Reshaping a minibinder for a Desulfitibacter protein

The target is a C_GCAxxG_C_C family protein from Desulfitibacter, or possibly one domain of it. The site is a mostly helical surface that mixes charged and hydrophobic side chains.

Target sequence: MENQLAKKTCAYFQEGFNCSESMLKAYLDVYKKDPKLGAAASGFGGGIAGKGFTCGAVSGAIIAIGLDYDRQSSEDKELYGKVRDNSRELIEQFTEIHGSSNCKDLQPYDLTTMEGREKLHADPEVMVKCKSYLSSAAKLLEKALK

Starting binder, 71 residues: MSRHRSTTPAGRRRRRRRRRRLEPALQHMDEEQVIDVIIDTAAMVVRSGGSEGHIEVLDIIIDIYAARYPQ

Predicted starting complex, target first:
Amino acid sequence: MENQLAKKTCAYFQEGFNCSESMLKAYLDVYKKDPKLGAAASGFGGGIAGKGFTCGAVSGAIIAIGLDYDRQSSEDKELYGKVRDNSRELIEQFTEIHGSSNCKDLQPYDLTTMEGREKLHADPEVMVKCKSYLSSAAKLLEKALK
Amino acid sequence: MSRHRSTTPAGRRRRRRRRRRLEPALQHMDEEQVIDVIIDTAAMVVRSGGSEGHIEVLDIIIDIYAARYPQ
């Protein structure tokens, strides 16, 4: 499998985007979607607004699954089931690989503060770990999109 | 590539611990991705003004790469 998604998401992260933005922007780029949709991920960084909840690599991938399946009617329950099931599987497999899907368990900085966000991006060891999370989530996303 | 490795016992223990943390992080990356990480980390070393900690991370990643792709 070509790893174009994993490479692009890590490149966006190196540029300074948060993990959720990096994942969604990479998806939009590789799958030829409207790049303006990338803004939908901004609030999910740092485990949802810095709160340490769901890792941005995971949340960005889940947004991408939703966009790709493109459910437009509340009556399309079968499509909603597919989105939900693929998102759950991604979370479960990510957790098996990395031990948690929660940002607070995966990196040491307080991402509710600008100082914490800056320290994360300046820490070469944590940057490598976050790229590992992005790479894994990208491969799981590709699997979810078939 | 190991020329900046610490020679004190405490420094060697710190480096070994850091390698143990970094190796799993690189485990799921292919060769091209690890090369990209090396390039990105080298850029971080430059931006840090040659910080000892940044140099150590880069040195460890290069050692891991060389061990996986001997040639």
């Amino acid at each position: 499998m070509e790893n174009q998604l994993a490479k692009k998401t890590c490149a966006y992260f190196q540029e300074g985007f948060n993990c959720s933005e990096s994942m969604l922007k990479a998806y939009l780029d590789v799958y030829k979607k409207d790049p303006k949709l990338g803004a939908a991920a901004s609030g999910f960084g740092g485990g949802i607004a810095g709160k340490g909840f769901t890792c941005g690599a995971v949340s960005g991938a889940i947004i991408a699954i939703g966009l790709d399946y493109d459910r437009q009617s509340s009556e399309d329950k079968e499509l909603y089931g597919k989105v939900r099931d693929n998102s759950r599987e991604l979370i479960e497999q990510f957790t098996e690989i990395h031990g948690s899907s929660n940002c607070k368990d995966l990196q040491p900085y307080d991402l509710t503060t600008m100082e914490g966000r800056e320290k994360l991006h300046a820490d070469p060891e944590v940057m490598v770990k976050c790229k590992s999370y992005l790479s894994s989530a990208a491969k799981l996303l590709e699997k979810a999109l078939k | 590539m190991s020329r900046h490795r610490s020679t004190t016992p405490a420094g060697r223990r710190r480096r070994r611990r850091r390698r143990r943390r970094l190796e799993p992080a690189l485990q799921h990356m292919d060769e091209e991705q690890v090369i990209d990480v090396i390039i990105d980390t080298a850029a971080m070393v430059v931006r840090s003004g040659g910080s000892e900690g940044h140099i150590e991370v880069l040195d460890i990643i290069i050692d891991i790469y060389a061990a996986r792709y001997p040639q």

The binder's first helix lies against target Glu125, Val128 and Lys129, its second reaches from target Lys7 to Met127, and its third meets target Pro124. Every substitution is made on the binder, in the current lead, which begins as this starting design. All structures and binding effects here are model predictions, not experimental findings.

We begin with D40S and M44R in the second helix. Asp40 forms a salt bridge with target Lys131, and Met44 rests against target Ala122, Pro124 and Met127. In silico, affinity falls far below the current lead's, and no reliable binding arrangement emerges. Losing an ion pair and putting a charge on a hydrophobic patch could each be responsible.

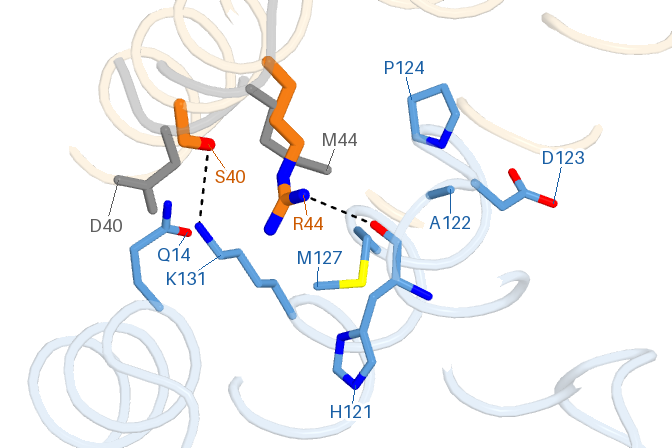
D40S and M44R near target Lys131, Pro124 and Met127, with old side chains gray, new ones orange and target residues blue. Dashes in these pictures mark polar contacts in a single prediction; the description keeps to bonds found in a majority of the models.

Next come A25R, G53L and H54A. Ala25 touches target Lys129, Gly53 has no regular partner, and His54 hydrogen-bonds to the backbone of target Ala122. The predicted hold is much looser, with no dependable placement. Arginine may be repelled by the lysine, and alanine cannot make histidine's bond.

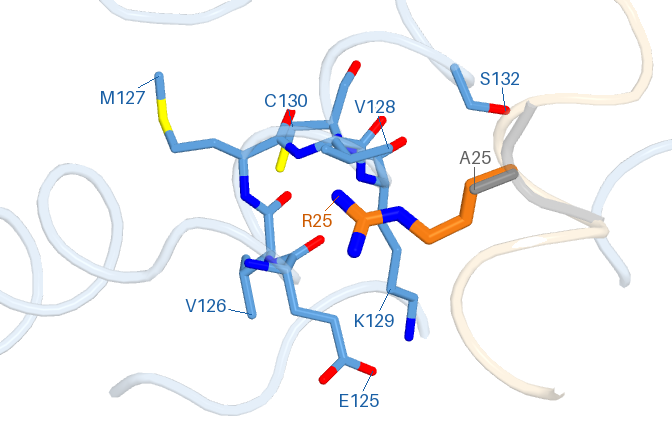
A25R overlaid on the lead's pose, near target Lys129 and Ser132.

M29I and G53K change the loop methionine, which lies against target Lys131 and Ser132, and the unengaged glycine. The computed verdict is a gain, and this becomes the current lead. Ile29 keeps the same partners, while Lys53 adds a salt bridge to target Asp123 and leans on Pro124. That new charge pair is a plausible cause.

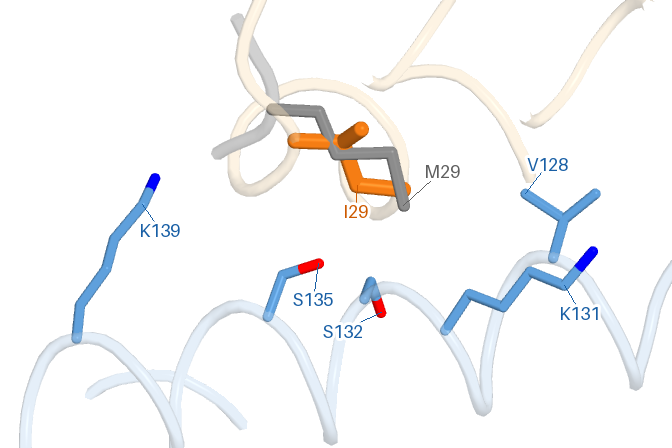
M29I beside target Lys131 and Ser132.

I29M restores the methionine beside target Lys131 and Ser132, while A66E changes a residue with no lasting target contact. In predicted binding, this is neither a gain nor a loss, so the lead stays. Met29 touches the same pair and Glu66 finds no partner, suggesting that Lys53 drove the previous gain.

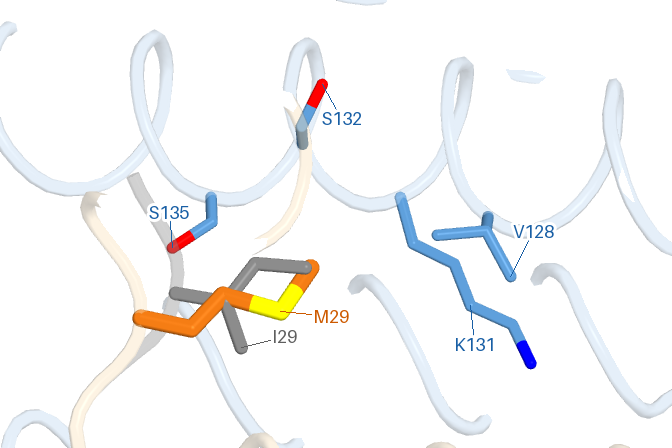
I29M beside target Lys131 and Ser132.

A25H and Q33E replace the alanine by target Lys129 and a glutamine that hydrogen-bonds to target Ser135 and the Ala6 backbone. Modelled binding strength shrinks sharply. The binder cannot be placed with confidence, leaving no contacts to explain why.

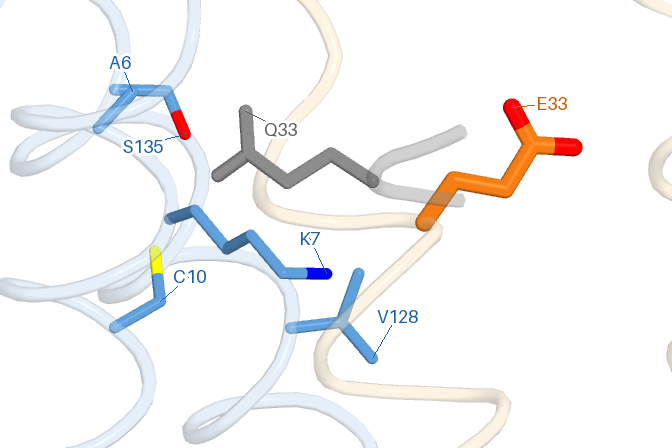
Q33E overlaid on the lead's pose, near target Ala6, Lys7 and Ser135.

D30S, R47E and V57Y follow. Asp30 pairs with target Lys139, Arg47 grazes target Gln14, and Val57 sits against target Pro124 and Glu125. In silico, affinity declines steeply. Tyr57 hydrogen-bonds to Glu125, but binder Arg18 loses its salt bridge there, and Ser30 gives up the lysine. The new bond may be poor compensation for two ion pairs.

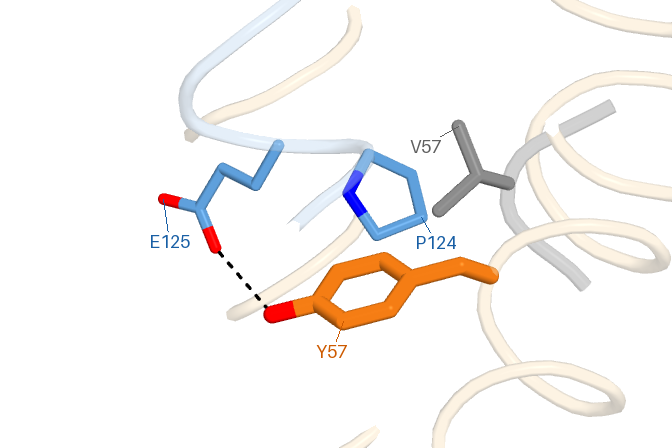
V57Y beside target Pro124 and Glu125.

A25H, next to target Lys129, is now combined with V37A, at a valine that brushes target Val128 and Lys131. The predicted hold is looser. His25 reaches target Tyr133 and hydrogen-bonds to Ser132, but Ala37 loses touch and binder Asp30 parts from target Lys139. Those losses may outweigh the added contacts.

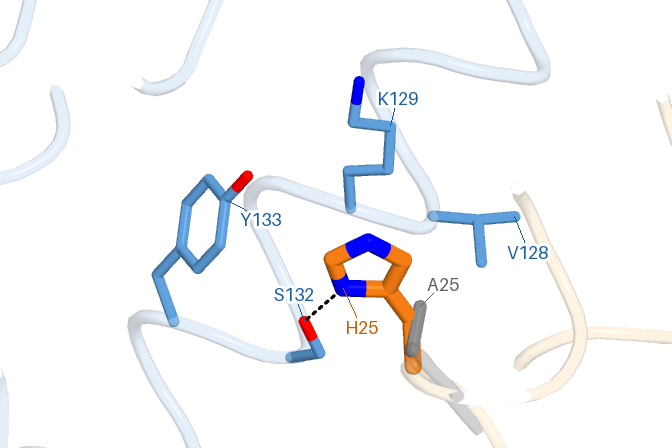
A25H among target Lys129, Ser132 and Tyr133.

Another design pairs A25H, again at target Lys129, with A66E, away from the interface. The computed verdict is a heavy loss, without a trustworthy pose. Since Glu66 was tolerated earlier, suspicion falls on histidine in this background, which has Ile29.

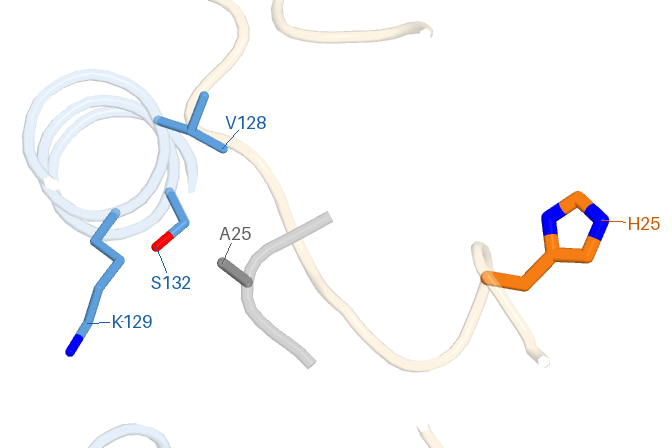
A25H overlaid on the lead's pose, near target Lys129 and Ser132.

R21N, H54R and V57H alter an arginine paired with target Glu125 and two residues resting on target Pro124. For predicted binding, this is a long step backward, and the binder's position is uncertain. The lost salt bridge or crowding around the proline could account for it.

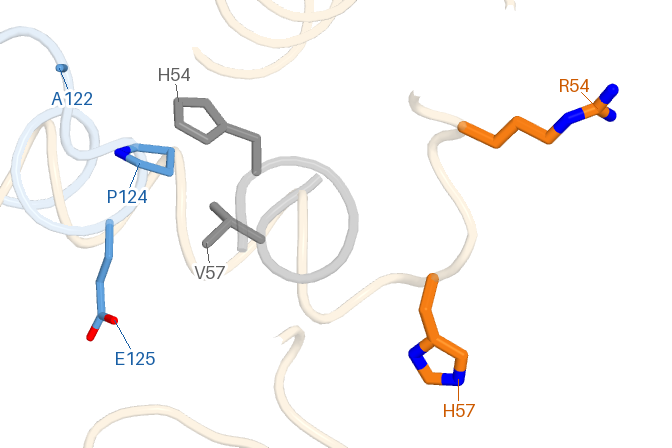
H54R and V57H overlaid on the lead's pose, near target Ala122, Pro124 and Glu125.

Next are R18L, D30E and I61F. Arg18 pairs with target Glu125, Asp30 pairs with target Lys139, and Ile61 just reaches target Val128. Modelled binding weakens greatly. Phe61 settles against the valine, but binder Leu22 loses that contact and both salt bridges vanish, probably a costly trade.

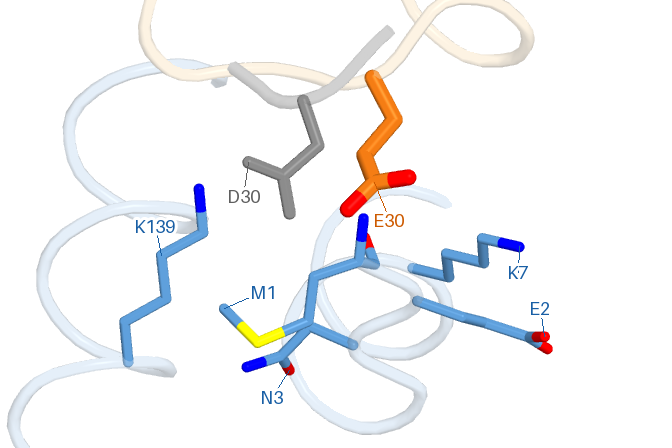
D30E near target Glu2, Asn3 and Lys139.

A25H, I29M and Q33E now arrive together, replacing residues that touch target Lys129, Ser132 and Ser135, respectively. In silico, affinity improves, making this the current lead. His25 contacts target Lys129 and Tyr133 and hydrogen-bonds to Ser132. Glu33 keeps the bond to target Ser135 and takes over the Lys139 salt bridge from binder Asp30.

Only Met29 separates this design from the earlier A25H and Q33E pair, so it matters greatly here. Perhaps its flexible chain accommodates the new neighbors better than branched isoleucine, though the two touch the same target residues.

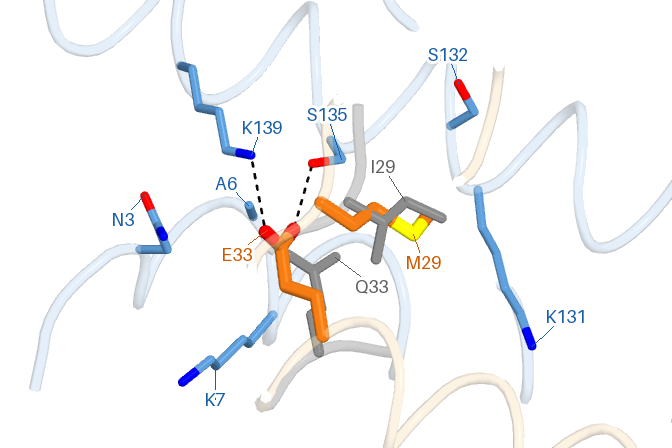
Q33E and I29M near target Lys131, Ser132, Ser135 and Lys139.

H25D and V57E replace the histidine bonded to target Ser132 and the valine against target Pro124 and Glu125. The predicted hold is far looser, with no convincing pose. Aspartate lacks the ring that met Tyr133 on the target, and glutamate would face a like charge.

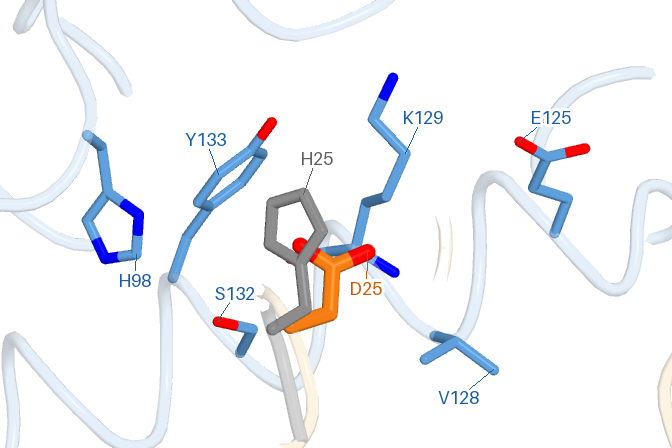
H25D overlaid on the lead's pose, near target Lys129, Ser132 and Tyr133.

H28L and R47T change a histidine lying against target Ile97 and the arginine that skims target Gln14. The computed verdict is a gain, and both pass into the current lead. Leu28 keeps the Ile97 contact and a backbone hydrogen bond to target Lys139, while Thr47 has no partner. Leucine may better suit the hydrophobic isoleucine, but neither substitution is tested alone.

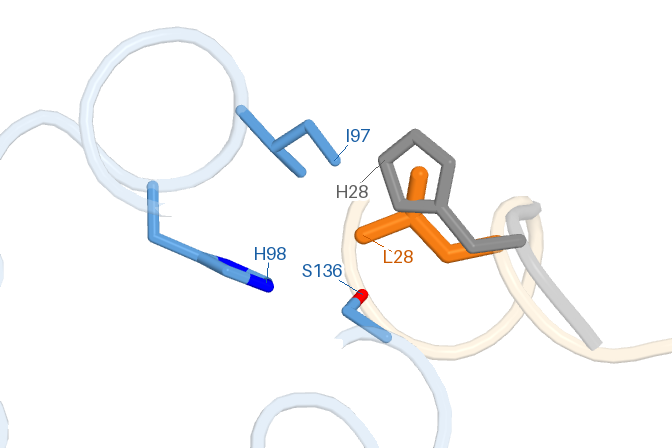
H28L beside target Ile97 and His98.

R18Y, E33A and H54A replace residues bonded to target Glu125, to Ser135 and Lys139, and to Ala122, respectively. In predicted binding, this is a major setback. Tyr18 and Ala54 scarcely reach the target and Ala33 disengages, so losing three polar anchors is the likely explanation.

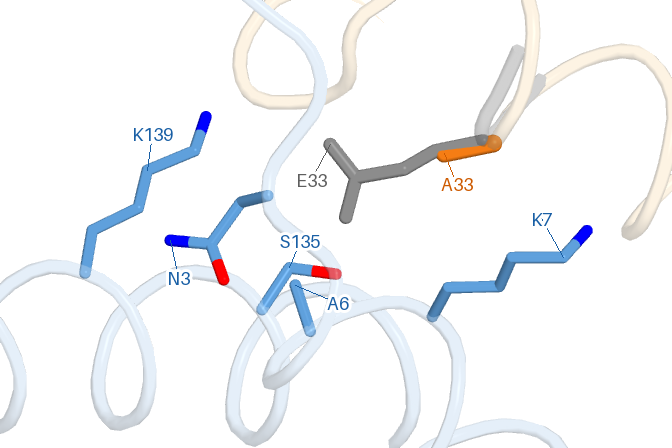
E33A near target Ser135 and Lys139.

R21G and D30I remove a salt bridge to target Glu125 and a hydrogen bond to target Asn3. Modelled binding strength drops sharply, and no pose is dependable. Besides the lost bonds, glycine may destabilize the first helix.

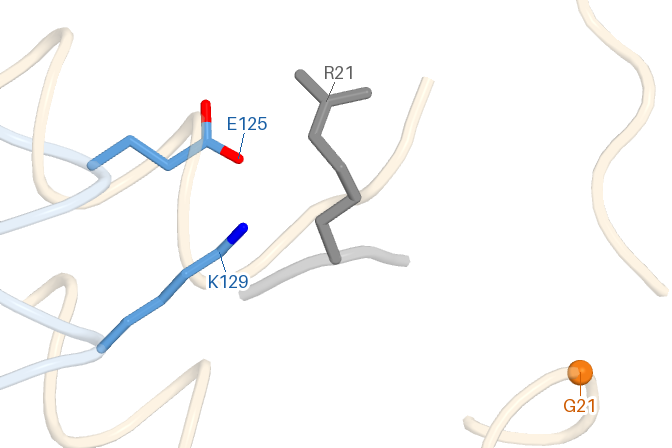
R21G overlaid on the lead's pose, near target Glu125 and Lys129.

L28Y and D30Y put aromatic rings where leucine meets target Ile97 and aspartate meets target Asn3. In silico, affinity falls far below the lead's, with no reliable placement. The rings may be too bulky around this loop.

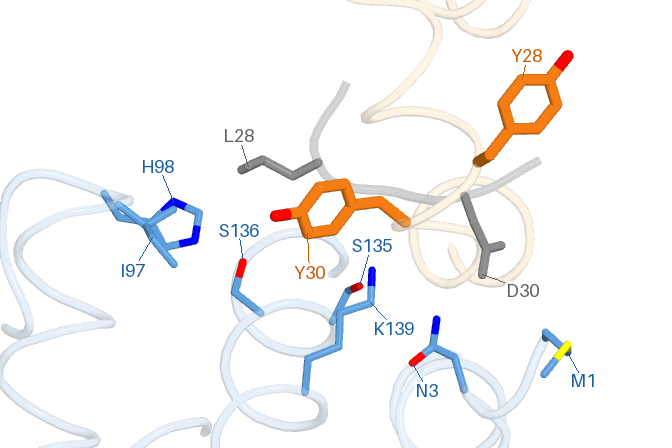
L28Y and D30Y overlaid on the lead's pose, near target Asn3, Ile97 and Lys139.

E33N and D36Y replace acids paired with target Lys139 and Lys7. The predicted hold is much looser, and the arrangement is unresolved. Neither newcomer is charged, which probably leaves both lysines poorly matched.

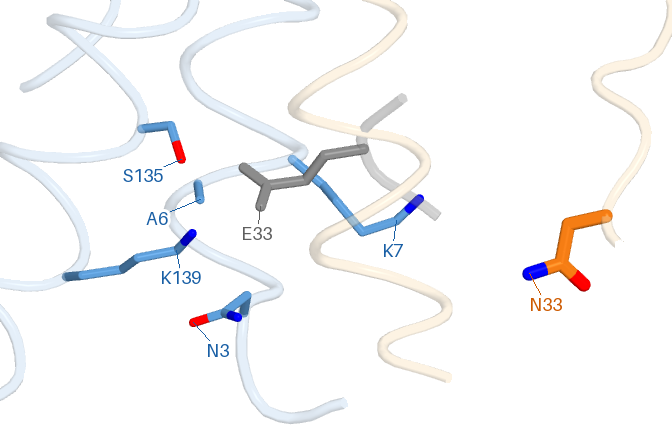
E33N overlaid on the lead's pose, near target Lys7, Ser135 and Lys139.

D30E and I61L adjust the aspartate bonded to target Asn3 and the isoleucine at the edge of target Val128. The computed verdict is neutral, and the lead stays. Glu30 switches to target Lys139, and Leu61 meets Val128 as binder Leu26 lets go, apparently an even exchange. This hints that R18L or I61F, more than D30E, hurt the earlier trio.

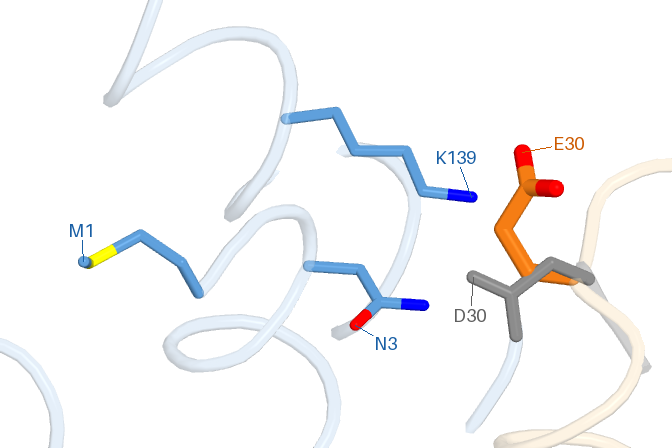
D30E near target Asn3 and Lys139.

L26V and D36Y alter a leucine against target Val128 and the aspartate paired with target Lys7. For predicted binding, this is a large step backward, with no credible pose. Valine may be too short, and both designs with Tyr36 fare badly, though it never appears alone.

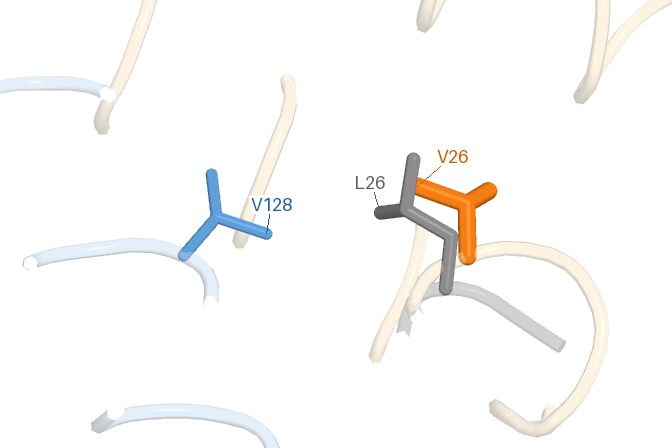
L26V overlaid on the lead's pose, near target Val128.

The best design overall is the lead that gained H28L and R47T. It differs from the start by A25H, H28L, Q33E, R47T and G53K, has a confidently modelled interface, and is predicted to bind far better.

Final binder: MSRHRSTTPAGRRRRRRRRRRLEPHLQLMDEEEVIDVIIDTAAMVVTSGGSEKHIEVLDIIIDIYAARYPQ

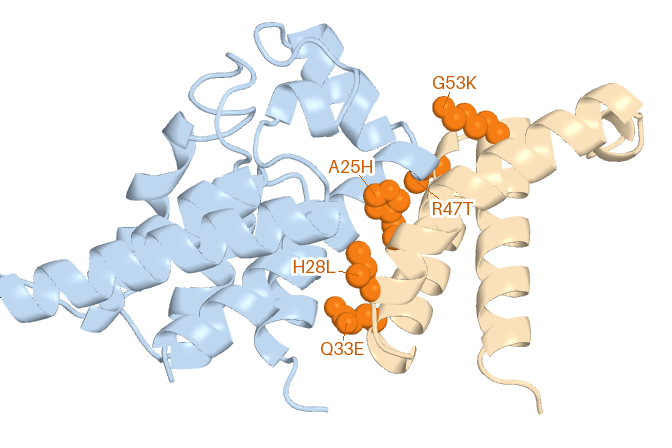
The final complex, with the target pale blue, the binder pale orange and side chains that differ from the start as orange spheres.

The predictions favor matched charges around a hydrophobic center, though grouped substitutions leave most individual contributions uncertain. On the binder, Arg18, Arg21 and Lys53 supply positive charge for target Glu125 and Asp123. Glu33, Asp36 and Asp40 supply negative charge for target Lys139, Lys7 and Lys131, and position 30 accepts either acid.

Between these, the models favor nonpolar side chains of moderate size: Leu22 and Leu26 at target Val128, Leu28 at target Ile97, and Met44 and Val57 at target Pro124. Binder His54 hydrogen-bonds to the target backbone, and His25 suits target Ser132 and Tyr133 when accompanied by Met29. The things to avoid, by these predictions, are neutralizing the paired charges, putting charge at binder positions 44 or 57, and adding bulky aromatic rings at 28, 30, 36 or 57.